The binder covered a patch of a DUF427 domain-containing protein from Actinomycetes where aromatic and other nonpolar side chains lay among loops and strands, bordered by positively charged arginines.

Target sequence: MDQLGGPAPPAAPRAPESVWDYPRPPATSPDDRVVVVECAGQVVAESRRTIRVLETSHPPVFYVPPQDVRTELLRPAAGGRTWCEWKGAARYYDVVVGEEVRARAAWTYFHPEPAYADLTAFFAFYPSRVDRCTVAGEVVTAQEGDFYGGWITSEVRGPFKGAPGTRLW

Starting minibinder, 66 residues: MDFLDEFDEFVLEGLPKFNEKQFKAFVKIHREIYDIAEKKGKLSSEEIRELRQRMVNAFEKILSNQ

In silico complex, binder last:
């Protein structure tokens, strides 16, 4: 028998998406893969109905509907809002699990620009500021740069904005 | 716009109380109130109180509608 040790499954899906093929202004793309965000031993978010935001030079950011987030673990963060020229003003949240505080680990748009109304009150998470993010079980690598929250997985290829010298990308 | 942060937090208060349709309806009203406040720029204490009451009334009305 060789079904357990037989031929590998077919090769992974075709070549990764290039983030340089993504549009500017950003597109939104519903995604039905299971997304999990874990922090301090808790599942903070789990969803099969996220929206990816796709912008030239950036790995996608996965936006989680608020119904799929444990919002009791979120607290408004200090440090105020930031402005995205496309989506509007972002409001930041700490992720708080017991005594663990991950400052400004999540953000949301309560009043996005009309083109992005579907993202209203959806939460996005910095993979670098929580313990683990997965997409269909694949562990996410955080986009470089303090301000960017892109989710790098095998489905995308760069080069990605965020490293020194990429500010104008 | 410190008082608008309060309105944003009120949206999150709706999450455990509304189904998805009700939540979307409430978010839409929240957006309308935000737009009114933003357009006026400077609001008296009385105007802020009125907008807050409008938000509370909408919350209660949506909750009572099934």
């Amino acid at each position: 028998m060789d079904q357990l040790g037989g031929p590998a499954p077919p090769a992974a899906p075709r070549a990764p998406e290039s983030v340089w093929d993504y549009p500017r202004p950003p597109a939104t793309s519903p995604d039905d893969r299971v997304v999990v965000v874990e922090c301090a031993g808790q599942v903070v978010a789990e969803s099969r109905r996220t929206i990816r935001v796709l912008e030239t030079s950036h790995p996608p950011v996965f936006y989680v509907p608020p119904q799929d987030v444990r919002t009791e673990l979120l607290r408004p963060a200090a440090g105020g809002r930031t402005w995205c020229e496309w989506k509007g003003a972002a409001r930041y949240y700490d992720v708080v699990v017991g005594e663990e505080v991950r400052a400004r680990a999540a953000w949301t748009y309560f009043h996005p620009e009309p083109a992005y109304a579907d993202l209203t009150a959806f939460f996005a998470f910095y993979p670098s500021r929580v313990d683990r993010c997965t997409v269909a079980g694949e562990v996410v690598t955080a986009q470089e740069g303090d301000f960017y929250g892109g989710w790098i997985t095998s489905e995308v290829r760069g080069p990605f904005k965020g490293a020194p010298g990429t500010r104008l990308w | 716009m410190d008082f608008l942060d309060e309105f944003d937090e009120f949206v999150l208060e709706g999450l455990p109380k509304f189904n998805e349709k009700q939540f979307k309806a409430f978010v839409k009203i929240h957006r309308e109130i935000y737009d009114i406040a933003e357009k006026k720029g400077k609001l008296s204490s009385e105007e802020i109180r009125e907008l807050r009451q409008r938000m509370v009334n909408a919350f209660e009305k949506i909750l009572s509608n099934q």

The binder's first helix set acidic side chains against the target's Arg81 and Arg91, and nonpolar ones against its Tyr93, Phe110 and Phe123. The second helix lay along target loops bearing His111, Thr120 and Ala121. All structures and binding outcomes here were computed rather than measured. Each variant was made from, and compared with, the best design so far, called the incumbent.

## Variant 1: V27A

Val27, on the binder's second helix, rested against the target's Thr120. Under V27A, predicted binding was impaired. The variant had no reliable placement on the target, so its contacts were unknown, but alanine may have been too short to reach the threonine.

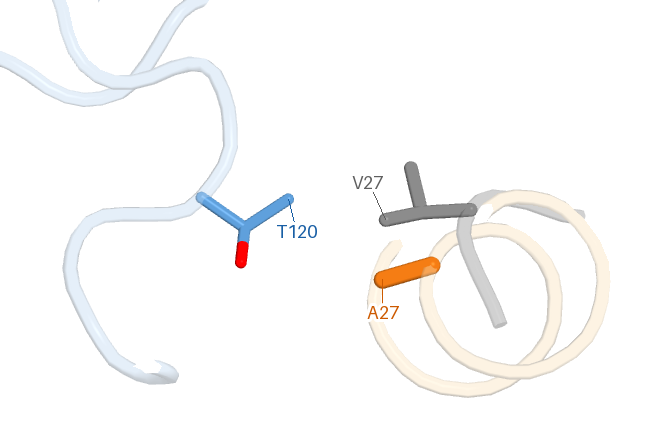
V27A beside target Thr120, with the old side chain in gray, the new one in orange and the target in blue. Here and below, any dashes link polar atoms that lie close in one sampled model; some don't hold up in repeat predictions, and the text doesn't count them.

## Variant 2: F23I

One turn earlier, the binder's Phe23 lay against the target's Pro66 and Ala121. Carrying F23I, the binder was predicted to bind worse than the incumbent. No dependable model of the complex emerged. A smaller, branched isoleucine probably could not cover those loops as a flat ring did.

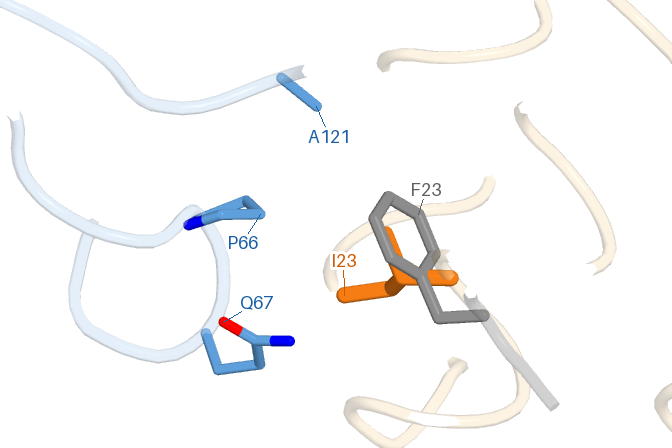
F23I with target Pro66, Gln67 and Ala121.

## Variant 3: E9A

Glu9, on the binder's first helix, formed a salt bridge with target Arg91 and a hydrogen bond with target Tyr93. When E9A was introduced, the modelled complex was about as tight as before, and the incumbent stayed.

Alanine made no lasting contact, while binder Tyr34 gained a hydrogen bond to target Arg81. The glutamate's interactions may have barely repaid the cost of taking a charged group away from water.

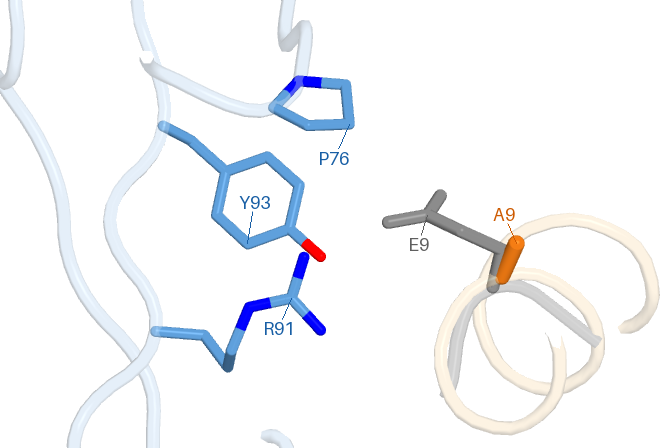
E9A with target Pro76, Arg91 and Tyr93.

## Variant 4: V27Y

This substitution put a large aromatic in place of the binder's Val27, which touched target Thr120. With V27Y, the binder was expected to grip the target less well. Its position on the target became uncertain. Since alanine had also fared worse, the site seemed sensitive to size or shape, with tyrosine perhaps too bulky.

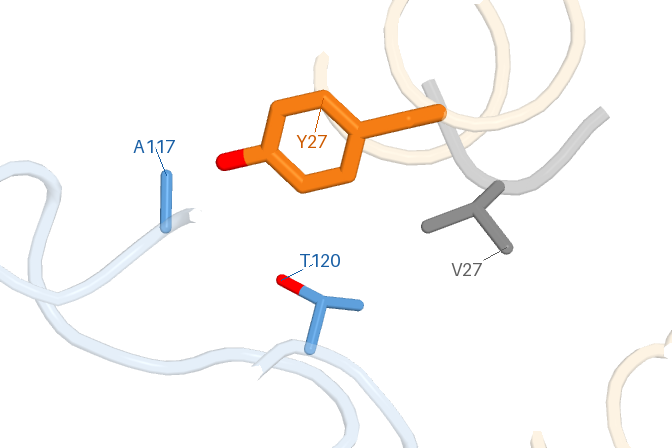
V27Y with target Ala117 and Thr120.

## Variant 5: L12F

Leu12, on the binder's first helix, nestled against the target's Tyr93, Phe110 and Phe123. The prediction for L12F pointed to a large affinity gain, and the variant became the incumbent.

Phenylalanine kept those neighbors and also reached the target's Thr71 and Leu74. Elsewhere, binder Leu15 met target Phe123, and binder Tyr34 hydrogen-bonded to target Arg81. The ring likely filled an aromatic-lined hollow that leucine had only partly occupied.

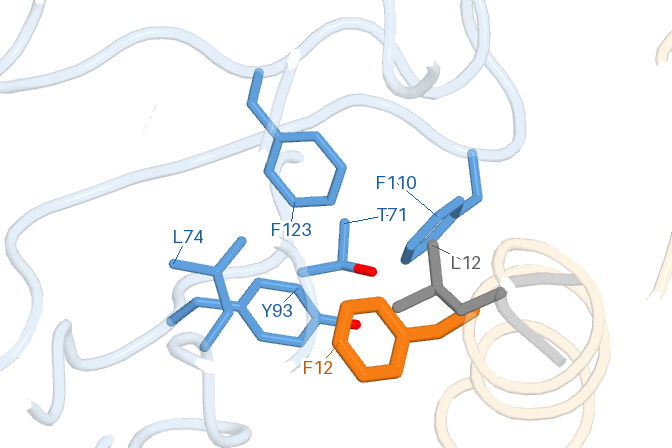
L12F with target Thr71, Leu74, Tyr93, Phe110 and Phe123.

## Variant 6: P16V

The binder's Pro16, in the first helix, had no persistent contact with the target. Predicted binding under P16V was severely impaired.

Valine made no lasting contact either. Binder Arg31 gained a hydrogen bond to target Thr120, but binder Asp8 lost its salt bridge to target Arg81, and binder Phe12 left target Thr71. Proline restricts the backbone, so it may have held the helix in a favorable position.

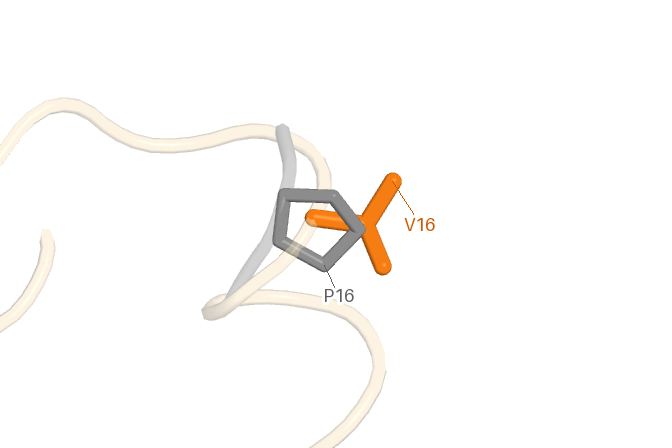
P16V, with no target residue close enough to be drawn.

## Variant 7: L15H

In the incumbent, Leu15 leaned on the target's Pro66 and Phe123. Carrying L15H, the binder had weaker predicted binding.

Histidine kept target Pro66 and hydrogen-bonded to target Thr71, but gave up Phe123. The salt bridge from binder Asp5 to target Arg91 also disappeared, as did the bond from binder Tyr34 to target Arg81. A new polar contact apparently did not make up for leucine's nonpolar fit.

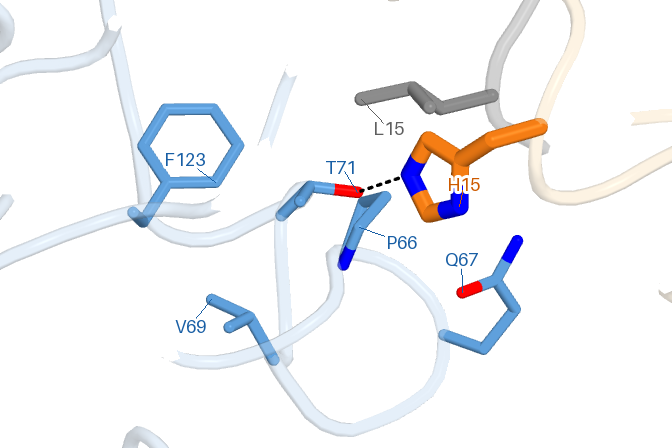
L15H with target residues including Pro66, Thr71 and Phe123.

## Variant 8: E9N

The binder's Glu9 still formed its salt bridge with target Arg91. When E9N was introduced, the computed complex was tighter, and the substitution joined L12F in the incumbent.

Asparagine hydrogen-bonded to the same arginine. A short, neutral amide may have kept a useful interaction, which alanine could not offer, at a lower cost in lost water and flexibility than glutamate paid.

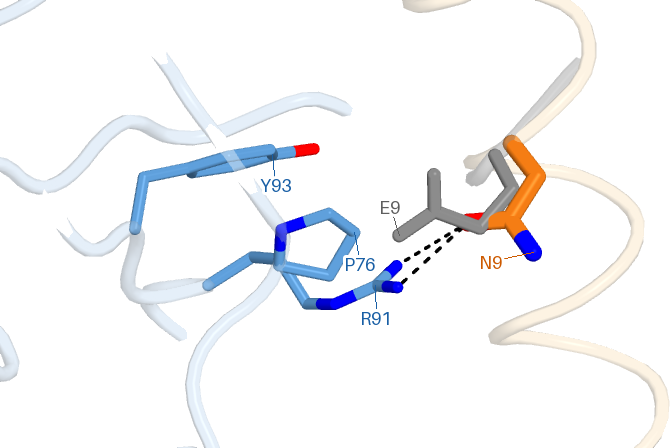
E9N with target Pro76, Arg91 and Tyr93.

## Variant 9: P16V

P16V was tried on the new incumbent, whose Pro16 just grazed target Thr71. With this substitution, the binder's predicted grip was worse. Valine found no stable partner, and the contacts did little to explain the loss. Setbacks in both backgrounds suggested a role for proline in shaping the binder.

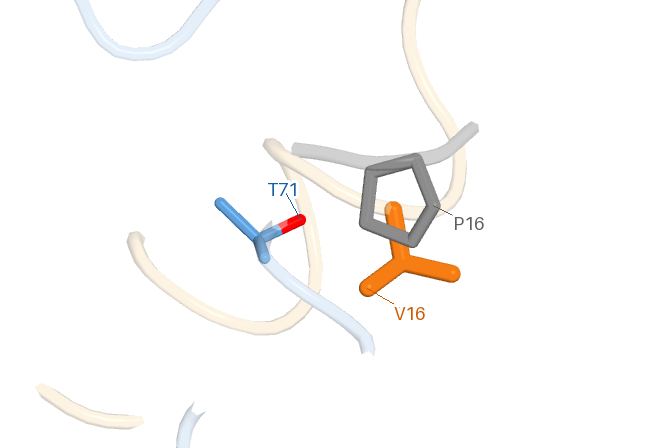
P16V with target Thr71.

## Variant 10: L4E, D8E, E20M and E38P

On the binder's first helix, Leu4 brushed target Arg81, while Asp8 paired with that arginine and touched target Phe110. On its second, Glu20 paired with target Arg49 and touched target Gln67, and Glu38 skimmed target His111. Together, L4E, D8E, E20M and E38P signalled a loss of predicted affinity.

Glu4 still only brushed the arginine, and Glu8 moved its salt bridge to target Arg91. Met20 lay against the target's Arg49 and Pro65, and Pro38 had no lasting partner. Losing the charge at position 20 or putting proline in a helix could each have hurt, but neither was tested alone.

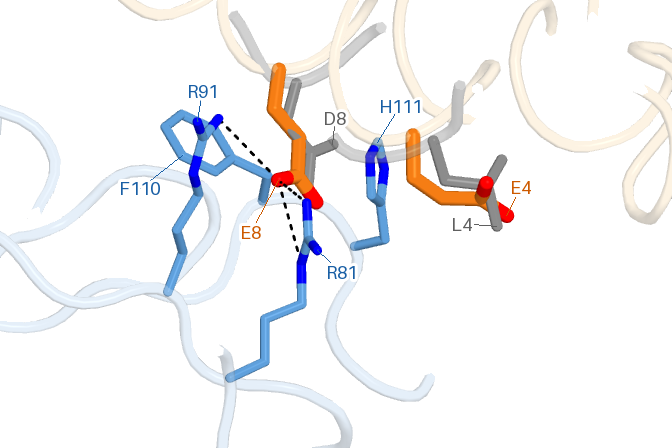
D8E and L4E with target Arg81, Arg91, Phe110 and His111.

## Variant 11: N9E, F12W, V27Q and R31Y

The binder's Asn9 bonded to target Arg91, its Phe12 filled the aromatic hollow, and its Val27 touched target Thr120. Its Arg31 lay on target His111 and bonded to the backbone of target Pro112. Under N9E, F12W, V27Q and R31Y, modelled binding was greatly impaired.

Trp12, Gln27 and Tyr31 kept their predecessors' partners, but Glu9 held none, and binder Asp35 lost a hydrogen bond to target His111. Such similar contacts did not explain so large a drop. Undoing E9N plausibly contributed, and tryptophan may have crowded the hollow.

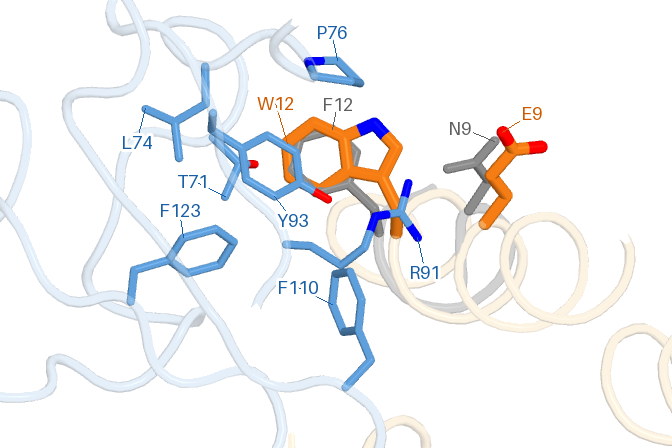
F12W and N9E with target residues including Arg91, Tyr93, Phe110 and Phe123.

## Variant 12: V11I, V27H, H30Y and R31S

The binder's Val11 and His30 both touched target Phe110, its Val27 met target Thr120, and its Arg31 engaged the target's His111 and Pro112. Carrying V11I, V27H, H30Y and R31S, the binder was predicted to bind better than the incumbent, and replaced it.

Ile11 stayed on target Phe110, and Tyr30 covered both that ring and target His111, which Ser31 scarcely reached. His27 kept the threonine contact and added a hydrogen bond to the backbone of target Phe110. Binder Asp8 gained a salt bridge to target Arg91, while binder Glu20 lost its own to target Arg49. A closer fit to the Phe110 loop may have outweighed the losses, though no single substitution could be credited.

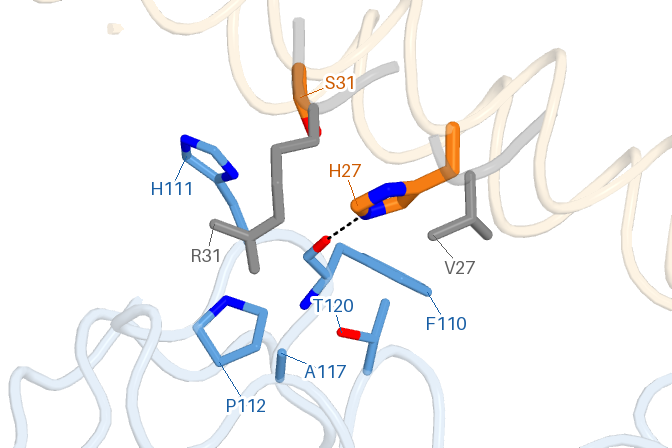
R31S and V27H with target residues including Phe110, His111, Pro112 and Thr120.

## Variant 13: D8M, F12H, Y30W and S31A

The binder's Asp8 now bridged the target's Arg81 and Arg91, and its Phe12 occupied the hollow. Its Tyr30 lay on the target's Phe110 and His111, with Ser31 at the fringe. When D8M, F12H, Y30W and S31A were introduced, the predicted complex was far weaker.

The binder could not be placed with any certainty. Removing a charge between arginines and putting a smaller, polar ring in the hollow were both plausible causes.

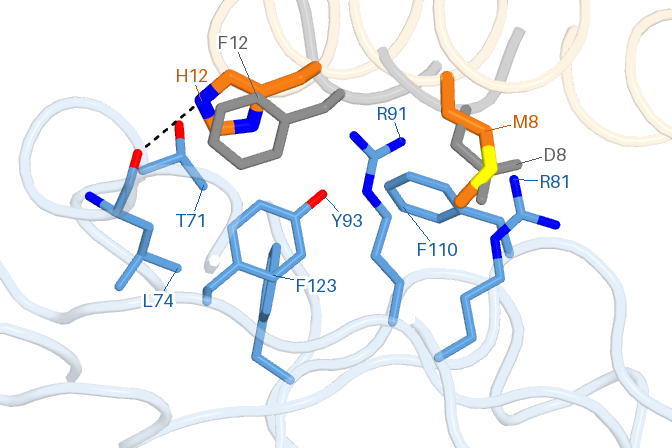
F12H and D8M with target residues including Arg81, Arg91, Tyr93 and Phe110.

## Variant 14: K39A

Lys39, on the binder's second helix, made no sustained contact with the target. With K39A, the binder was expected to grip about the same, and the incumbent was retained. Alanine found no partner either, consistent with a position outside the interface.

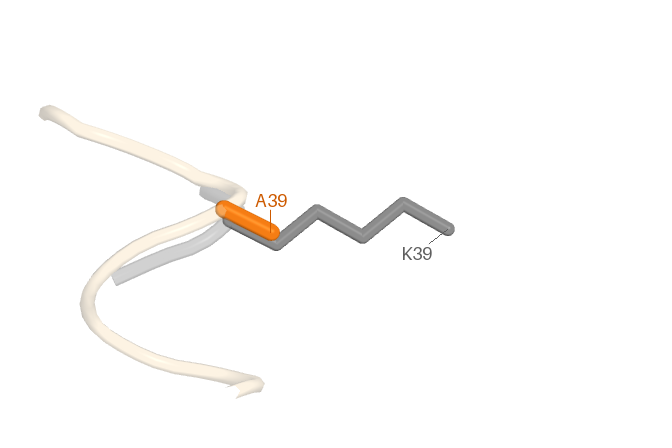
K39A, with no target residue near enough to be drawn.

## Variant 15: L4M, D5E, F12Q and L15F

The binder's Leu4 made a backbone hydrogen bond with target Arg81, and its Asp5 engaged both that residue and target Arg91. Its Phe12 sat in the hollow, and its Leu15 touched the target's Pro66 and Phe123. The prediction for L4M, D5E, F12Q and L15F indicated a large affinity loss.

No trustworthy bound arrangement was found. Polar glutamine in the nonpolar hollow was a natural suspect, although the other substitutions may have shared the blame.

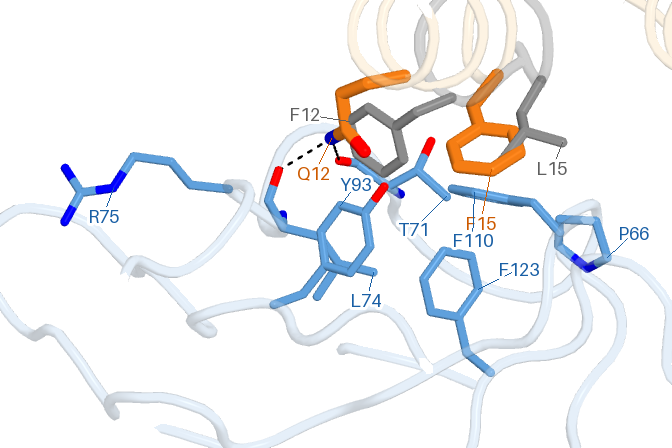
F12Q and L15F with target residues including Pro66, Tyr93, Phe110 and Phe123.

## Variant 16: D5E

The binder's Asp5 formed a salt bridge with target Arg81 and lay against target Arg91, with which it shared a backbone hydrogen bond. Under D5E alone, predicted binding was preserved, and the incumbent stayed.

Glu5 kept the Arg91 contacts. Target Arg81 lost its links to binder positions 4, 5 and 8 but gained a hydrogen bond from binder Tyr34. This polar edge seemed able to rearrange, making D5E an unlikely sole cause of the previous variant's drop.

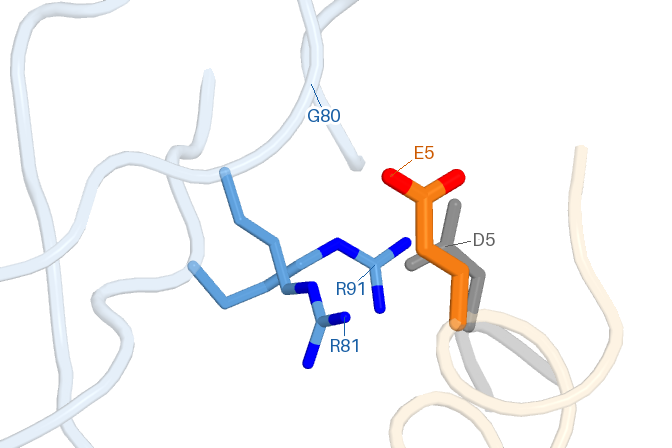
D5E with target Gly80, Arg81 and Arg91.

## The resulting design

The best design was variant 12, which carried E9N, V11I, L12F, V27H, H30Y and R31S and was predicted to bind far better than the start.

Final sequence: MDFLDEFDNFIFEGLPKFNEKQFKAFHKIYSEIYDIAEKKGKLSSEEIRELRQRMVNAFEKILSNQ

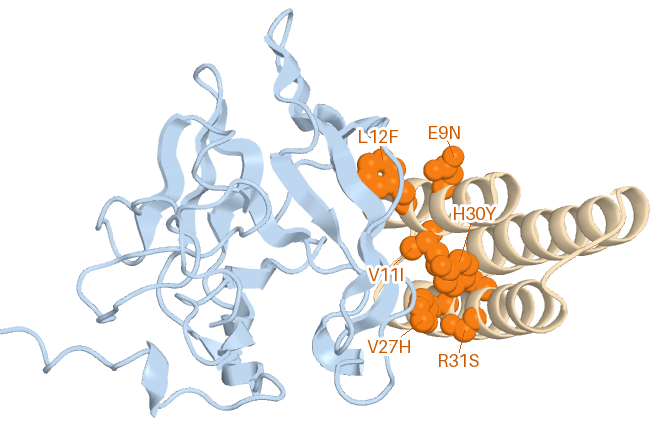
The whole final complex, with the target in pale blue, the binder in pale orange and side chains that differ from the start as orange spheres.

## What this target wants from a binder

Most clearly, the predictions favored phenylalanine at binder position 12, among the target's Thr71, Leu74, Tyr93, Phe110 and Phe123. Around it, they preferred the binder's nonpolar Leu15 to histidine and its aromatic Phe23 to isoleucine. Facing the target's arginines, the best design kept acidic side chains at positions 5 and 8, with either acid tolerated at 5, while neutral asparagine did best at 9. Along the target's Phe110, His111 and Thr120, the binder's Ile11, His27, Tyr30 and Ser31 were favored as a set.

The predictions argued against alanine or tyrosine at binder position 27, and against trading Pro16 for valine, even though the proline hardly touched the target. Tryptophan, histidine and glutamine at position 12 also looked worth avoiding: each was tried only alongside other substitutions, but every such variant was predicted to bind far worse.